A tyrosine sits in a loop between two aspartates on this target, a STAS/SEC14 domain-containing protein from Thermodesulfobacteriota. Nearby, helices present a glutamine, an arginine and a run of hydrophobic side chains. The binder is a 116-residue nanobody.

Target sequence: MDNPRIEWIRKEGRRCLQFIFHGKFTETDARTAVEEWRQIIAAAPEEQIILIWNCLEMNDYDQQARTLWQNACKEMKNRIEVIWVITNSILIRMGASVISVFTSLKIKVVGSEKEIRI

Starting nanobody: QVQLQESGGGLVQPGGSLRLSCAASGDMRIAQYVGWYRQSPGKQRELVATINLYAGHLHVYSVKGRFTISRENAKNAWYLQMNSLKPEDTGVYYCHAVLGGSYESWGQGTQVTVSS

Predicted starting complex, target first:
Amino acid sequence: MDNPRIEWIRKEGRRCLQFIFHGKFTETDARTAVEEWRQIIAAAPEEQIILIWNCLEMNDYDQQARTLWQNACKEMKNRIEVIWVITNSILIRMGASVISVFTSLKIKVVGSEKEIRI
Amino acid sequence: QVQLQESGGGLVQPGGSLRLSCAASGDMRIAQYVGWYRQSPGKQRELVATINLYAGHLHVYSVKGRFTISRENAKNAWYLQMNSLKPEDTGVYYCHAVLGGSYESWGQGTQVTVSS
Repeated sequence: MDNPRIEWIRKEGRRCLQFIFHGKFTETDARTAVEEWRQIIAAAPEEQIILIWNCLEMNDYDQQARTLWQNACKEMKNRIEVIWVITNSILIRMGASVISVFTSLKIKVVGSEKEIRI
Repeated sequence: QVQLQESGGGLVQPGGSLRLSCAASGDMRIAQYVGWYRQSPGKQRELVATINLYAGHLHVYSVKGRFTISRENAKNAWYLQMNSLKPEDTGVYYCHAVLGGSYESWGQGTQVTVSS
């Protein structure tokens, strides 16, 4: 099973790229997902994209996975408008904060999907 | 339960240095992150520096190049060395630990004031 599953969705008339994580996000998961993410971005129109990291079913991650994900964020920074992270986990919130610090991307953490403001 | 206590805050002139200390009491065996946040007047609390303890060999990142986080003896204390301080560094500094997916602990805060 893919982790995360990556899919286009619409929210409030805007296309968003949603990443649905579950369980533990491993180094192997991250390597596979970053390659898929690259291909999706390359095939999409050249505009900035709203990302949604749906982490409600996520409970842990490898440090290497976070580093790979952070590097992918840096690589694709000019294609990212904002990242919404949905989590009730303090551990996941801290991981997102570290990524925000290292990339200077706009990352907003919320407890539920209804708190997203587009 | 883990309790955290900051020390080392105070008044310093611009260009000066301070070293903040965080002492932890209680069980730190399951700690995953330790770090420092600050809250400047009129702003939200923001991450300053953190160490990920889970992998054992952690590189540290500080938001400000003038600030360095370190940990002594890997277990019960961590520090924030603040150099070349500026008035905009004024605020309340909190030590912080994440001890599980849903559990975190905060210190009470220590005031840092950078003023002529």

Numbering runs sequentially along each chain and follows no antibody scheme. All structures and binding effects here are predicted by computer, with none measured in a lab. Each variant is built on, and compared with, the incumbent: the best design so far.

## Positions 32 and 55

What does Q32->F + A55->N do in the binder's CDR1 and CDR2 loops?

Result: Predicted affinity falls sharply. Originally, Q32 only grazes target L91, and A55 target Q63. The variant has no reliable pose, and such light contacts do not explain why.

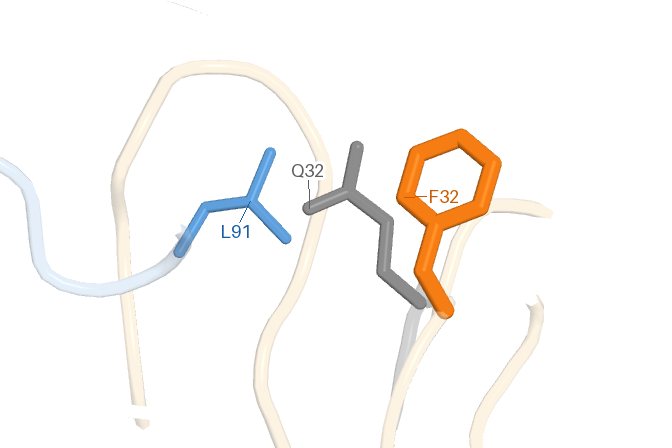
Q32->F overlaid on the earlier pose beside target L91, with the old side chain gray, the new one orange and the target blue. The close-ups each come from a single predicted structure, whose polar contacts are dashed; the description keeps to bonds found in a majority of the models.

## Tyrosine at 101

How does G101->Y fare in CDR3?

Result: It is computed to be strongly unfavorable. The glycine's backbone hydrogen-bonds to the backbone of target I90 and L91, whereas the variant cannot be placed with confidence. A bulky ring may obstruct that close approach.

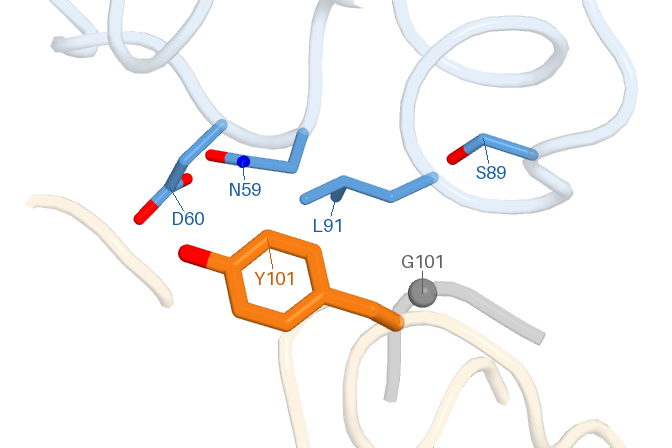
G101->Y overlaid on the earlier pose, with target N59, D60, S89 and L91.

## Leucine at 104

What happens when E104->L removes a CDR3 charge?

Result: Predicted affinity falls steeply. The glutamate rests against target I90 and forms a salt bridge with target R93. Leucine cannot pair with a charge, which may be why the pose becomes uncertain.

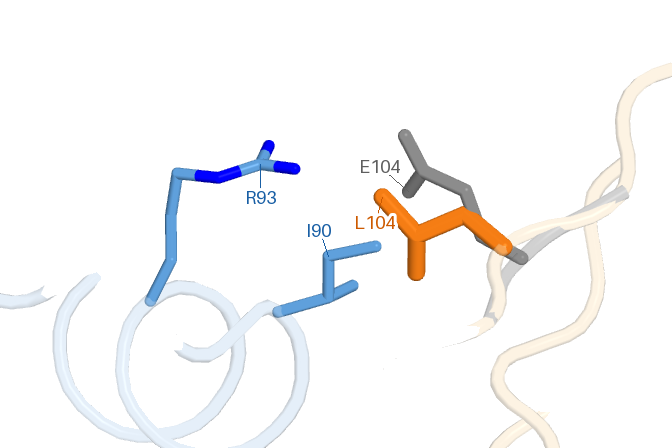
E104->L overlaid on the earlier pose, with target I90 and R93.

## Positions 52 and 98

What comes of adding two rings through N52->H + V98->F?

Result: The pair is computed to be highly unfavorable. In the incumbent, N52 hydrogen-bonds to target Q63, and binder V98 nestles against target I90 and M94. No dependable pose remains, and either replacement could be responsible.

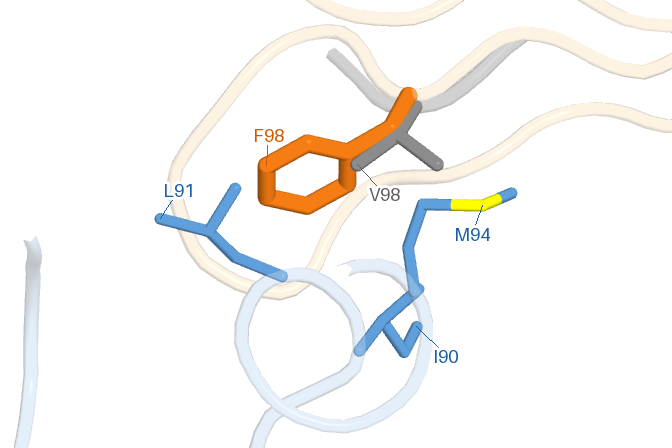
V98->F overlaid on the earlier pose, with target I90, L91 and M94.

## Arginine at 32

How does Q32->R affect the starting design?

Result: Predicted affinity rises greatly, making this the incumbent. Where glutamine only brushes target L91, arginine packs against it, forms a salt bridge with target D60 and hydrogen-bonds to the backbone of target Y61. Its long stem and charged tip seem to suit this border between greasy and acidic surfaces. Elsewhere, binder Y54 meets target D62, while target Q63 gains contacts with binder H59 and Y61 and loses its hydrogen bond to N52.

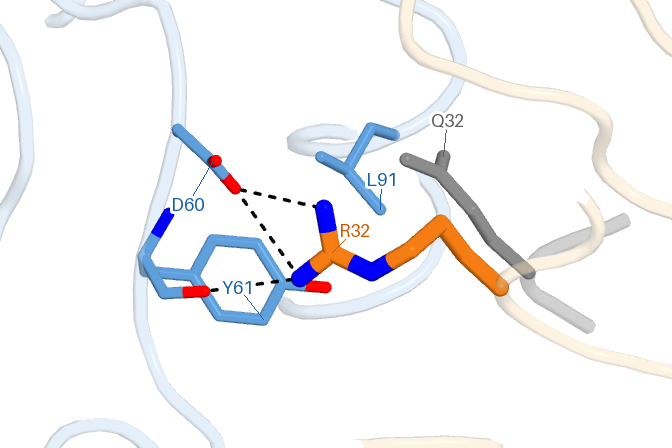
Q32->R with target D60, Y61 and L91.

## Phenylalanine at 33

What follows when Y33->F removes a CDR1 hydroxyl?

Result: Predicted affinity falls. Tyrosine touches target L91 and M94 and hydrogen-bonds to target Y61. Phenylalanine still finds hydrophobic partners, target M94 and V98, so the missing hydrogen bond is a likely cause. The three contacts just gained around target D62 and Q63 also disappear.

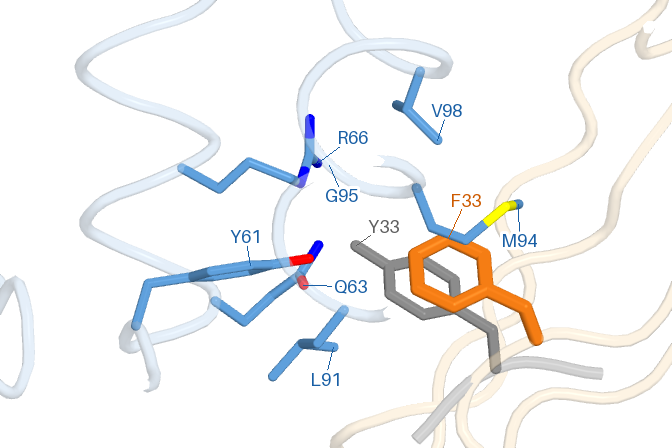
Y33->F with target Y61, L91, M94 and V98.

## Positions 54 and 58

What is the effect of Y54->D + L58->Y in CDR2?

Result: The combination is computed to be unfavorable. Y54 lies against target D62 and Q63. Aspartate keeps Q63 and hydrogen-bonds to its backbone, but loses D62, perhaps through charge repulsion. Neither side chain at 58 holds a consistent contact.

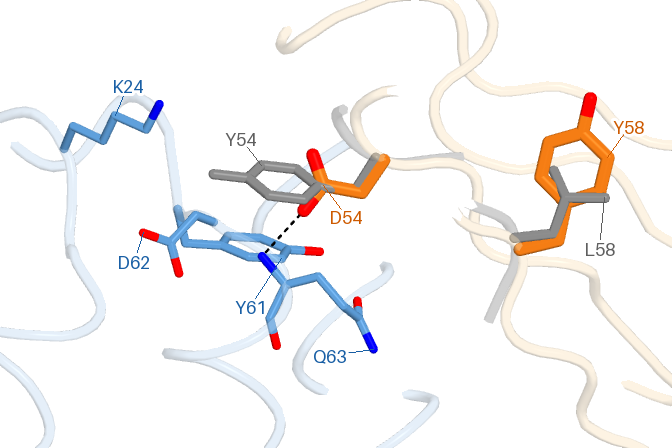
Y54->D + L58->Y with target K24, Y61, D62 and Q63.

## Positions 52 and 101

How does N52->D + G101->L compare?

Result: Predicted affinity rises, and both replacements join R32 in the incumbent. Position 52 trades packing against target Q63 for a salt bridge with target R66. Position 101 exchanges a backbone hydrogen bond to target S89 for packing against target D60. The charge pair plausibly helps, but the two effects cannot be separated.

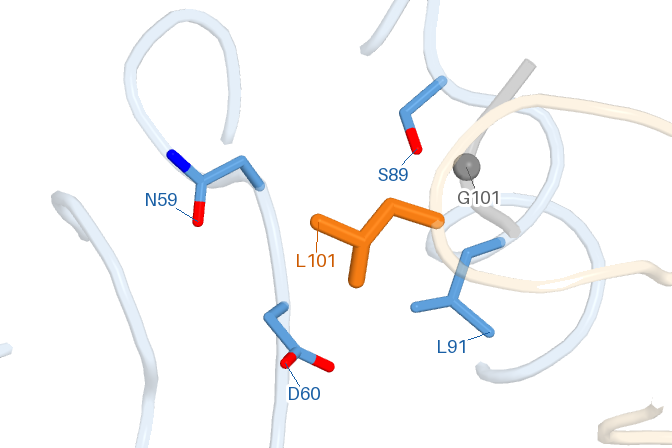
G101->L with target N59, D60, S89 and L91.

## Positions 100 and 101

What does G100->R + L101->F do in CDR3?

Result: There is a large fall in predicted affinity. G100 skims target L91 and L101 leans on target D60, but neither new side chain keeps a stable contact. The loop may not accommodate the extra bulk.

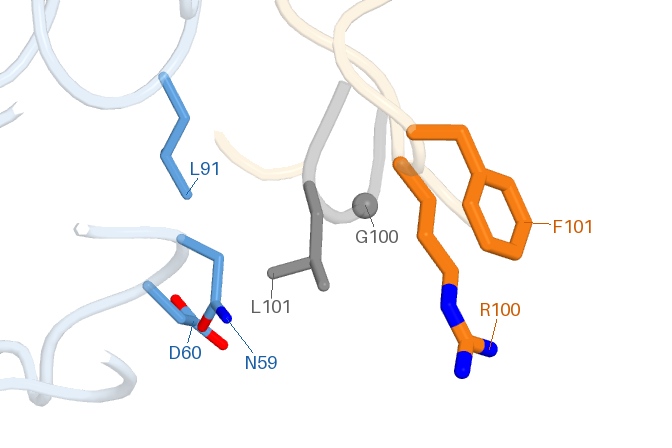
G100->R + L101->F with target N59, D60 and L91.

## Positions 33 and 58

How does the more polar pairing Y33->R + L58->H fare?

Result: It is computed to be very unfavorable. The incumbent's Y33 hydrogen-bonds to target Y61 and touches target M94 and V98, while L58 meets target F102. The variant has no trustworthy pose, possibly because polar groups suit these greasy partners poorly.

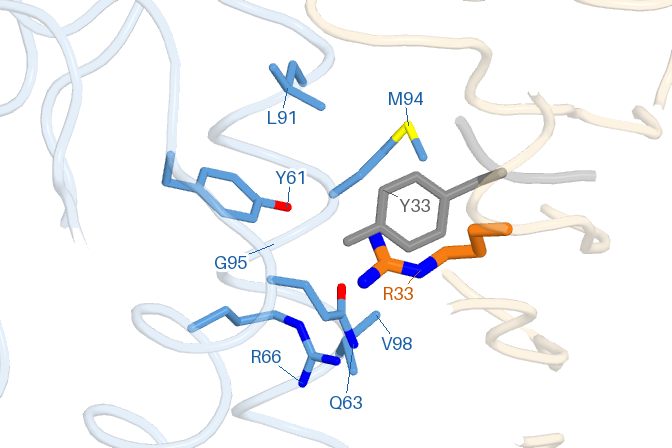
Y33->R with target Y61, R66, M94 and V98.

## Phenylalanine at 33 in a new setting

With D52 and L101 in place, what does Y33->F do?

Result: Again, predicted affinity falls. The ring keeps target M94 and V98 and adds L91, but loses the hydrogen bond to target Y61. Binder L58 and V60 also let go of target F102. Losses in two backgrounds suggest that the hydroxyl matters.

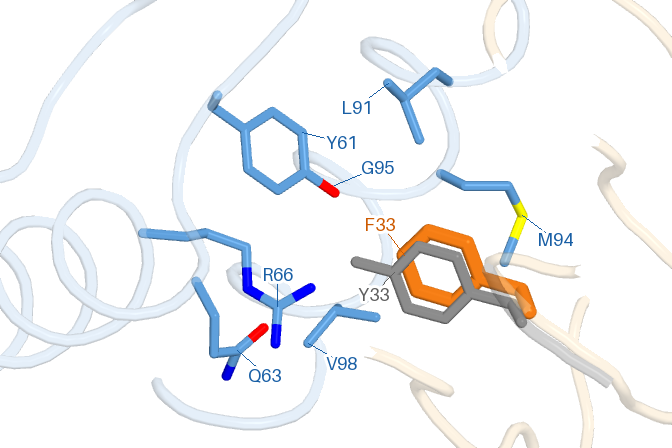
Y33->F with target Y61, L91, M94 and V98.

## Glutamate at 52

What happens when D52->E lengthens the acid by one carbon?

Result: The replacement is computed to be favorable and enters the incumbent. Glutamate keeps the salt bridge to target R66 and adds packing against target Q63 and R66, probably thanks to its reach. Binder Y54 gains a hydrogen bond to target K24, although a few packing contacts elsewhere are lost.

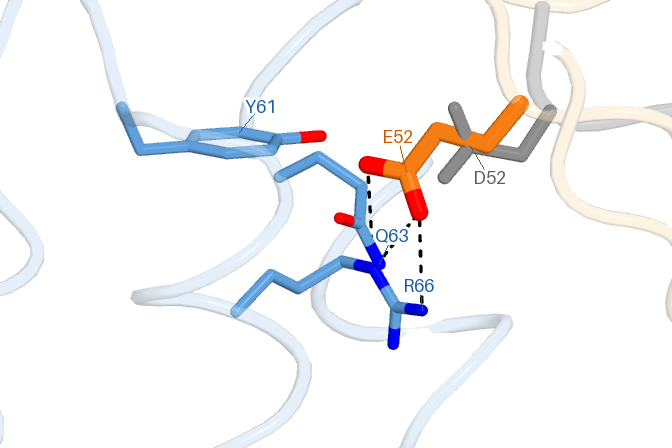
D52->E with target Y61, Q63 and R66.

## Lysine at 33

How does Y33->K compare?

Result: Predicted affinity falls a long way. Tyrosine hydrogen-bonds to target Y61 while covering target L91 and M94; with lysine, no convincing pose emerges. A flexible, charged chain is probably a poor substitute against that hydrophobic surface.

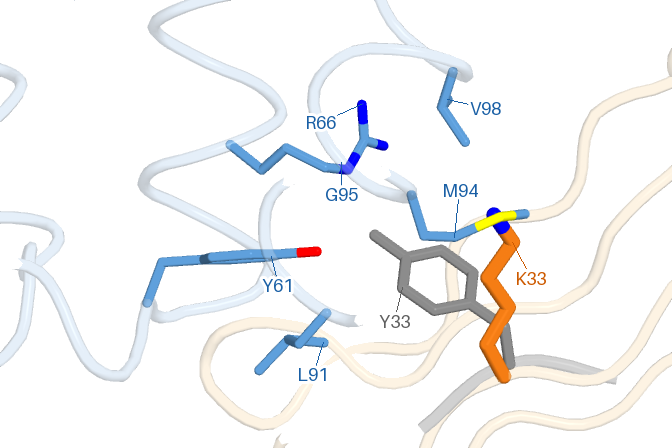
Y33->K overlaid on the earlier pose, with target Y61, R66, L91 and M94.

## Positions 52 and 103

What comes of E52->S + Y103->F?

Result: Together they are computed to be strongly unfavorable. Serine hardly reaches target Q63 and loses the salt bridge to target R66, while either ring at 103 only grazes target I90. That points to position 52, without isolating it.

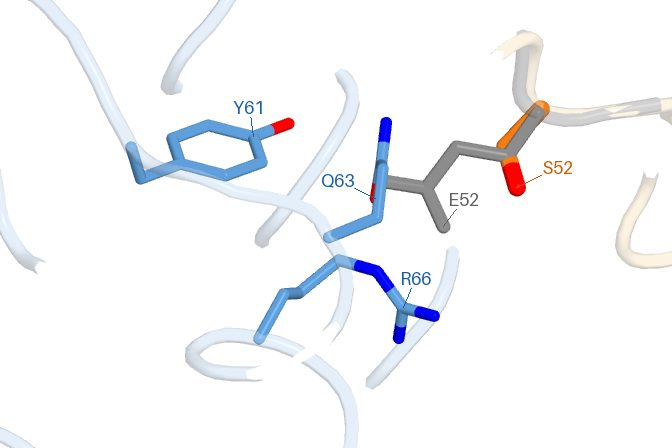
E52->S with target Y61, Q63 and R66.

## Asparagine at 100

What does adding a side chain through G100->N do?

Result: Predicted affinity is essentially unchanged, and the incumbent stays. Glycine brushes target L91, and asparagine touches target I90 and L91 just as lightly, so it appears to add little.

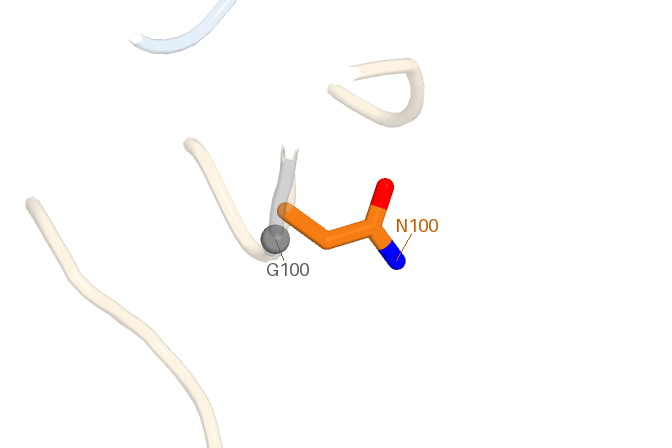
G100->N, with no target residue close enough to draw.

## Positions 33 and 52

How does Y33->F + E52->F fare?

Result: Predicted affinity falls heavily. F33 retains hydrophobic packing without the hydrogen bond to target Y61, and F52 gives up target Q63 and R66 with no lasting contact in return. Binder L101 also loses its backbone hydrogen bond to target I90. These polar losses may add up.

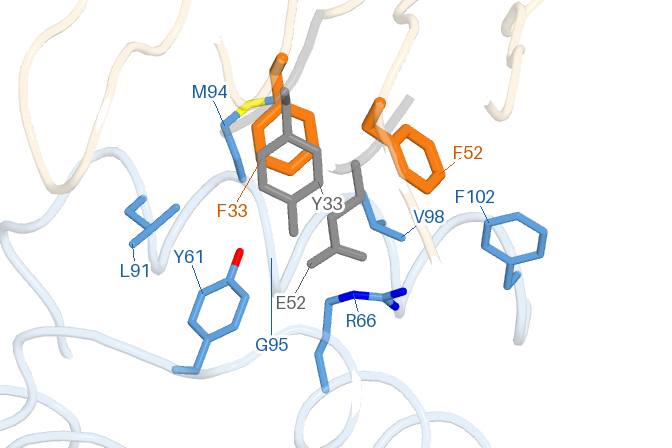
Y33->F + E52->F with target Y61, R66, L91, M94 and V98.

## Positions 59 and 98

What is the effect of H59->Y + V98->Y?

Result: The variant is computed to be highly unfavorable. Position 59 still touches target Q63, while 98 keeps target I90 and L91 but loses M94. The salt bridge from E52 to target R66 also breaks, suggesting that the larger rings shift the interface.

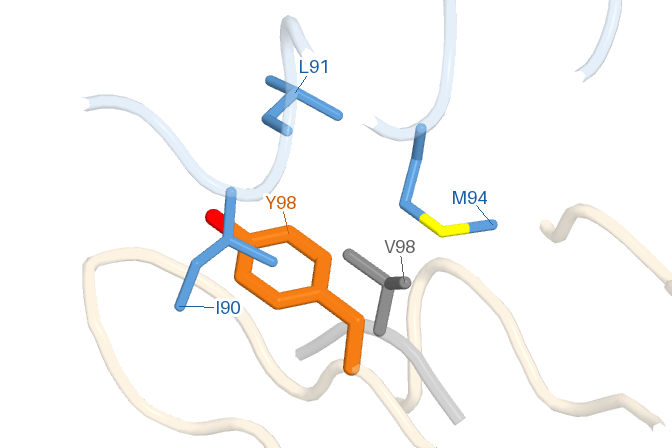
V98->Y with target I90, L91 and M94.

## Aspartate at 33

What follows from Y33->D?

Result: Predicted affinity falls sharply. Aspartate still touches target M94 but loses target L91 and the hydrogen bond to target Y61. It is probably too short and too polar for this spot.

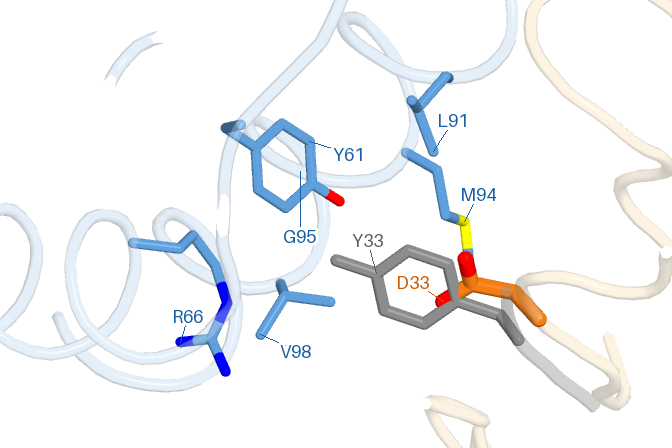
Y33->D with target Y61, R66, L91 and M94.

## What the target wants

The best design carries Q32->R + N52->E + G101->L, with position 52 passing through aspartate. Its predicted affinity is far above the start's, and its interface is modelled with confidence.

Final nanobody: QVQLQESGGGLVQPGGSLRLSCAASGDMRIARYVGWYRQSPGKQRELVATIELYAGHLHVYSVKGRFTISRENAKNAWYLQMNSLKPEDTGVYYCHAVLGLSYESWGQGTQVTVSS

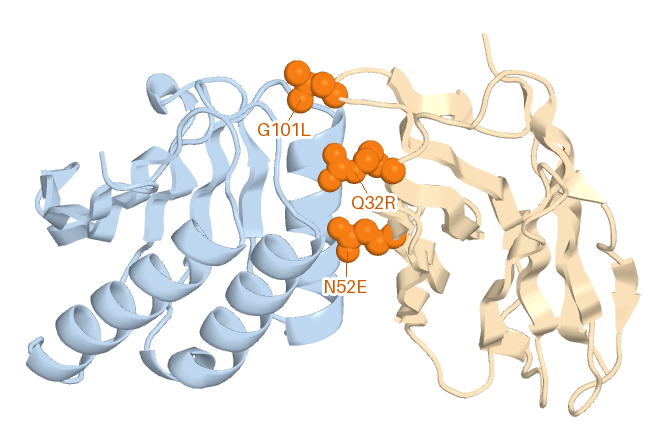
The final complex, with the target pale blue, the binder pale orange and side chains that differ from the start as orange spheres.

The predictions favor complementary charges around a hydrophobic center. Arginine at binder 32, the largest gain, pairs with target D60. An acid at 52 pairs with target R66, and glutamate does better than aspartate. At 33, tyrosine beats every alternative tried, apparently because it both covers target L91 and M94 and hydrogen-bonds to target Y61. Binder Y54 extends the interface to target K24 and D62.

In CDR3, the favored design sets valine at 98 against target I90, L91 and M94, and leucine at 101 with its backbone hydrogen-bonded to target I90 and L91. Glutamate is preferred to leucine at 104, though its initial salt bridge is absent from the final model.

The predictions argue against a charge at 33, losing the acid at 52, and aromatic rings at 98 or 101, with the caution that the evidence against the changes at 52 and 98 comes only from paired replacements.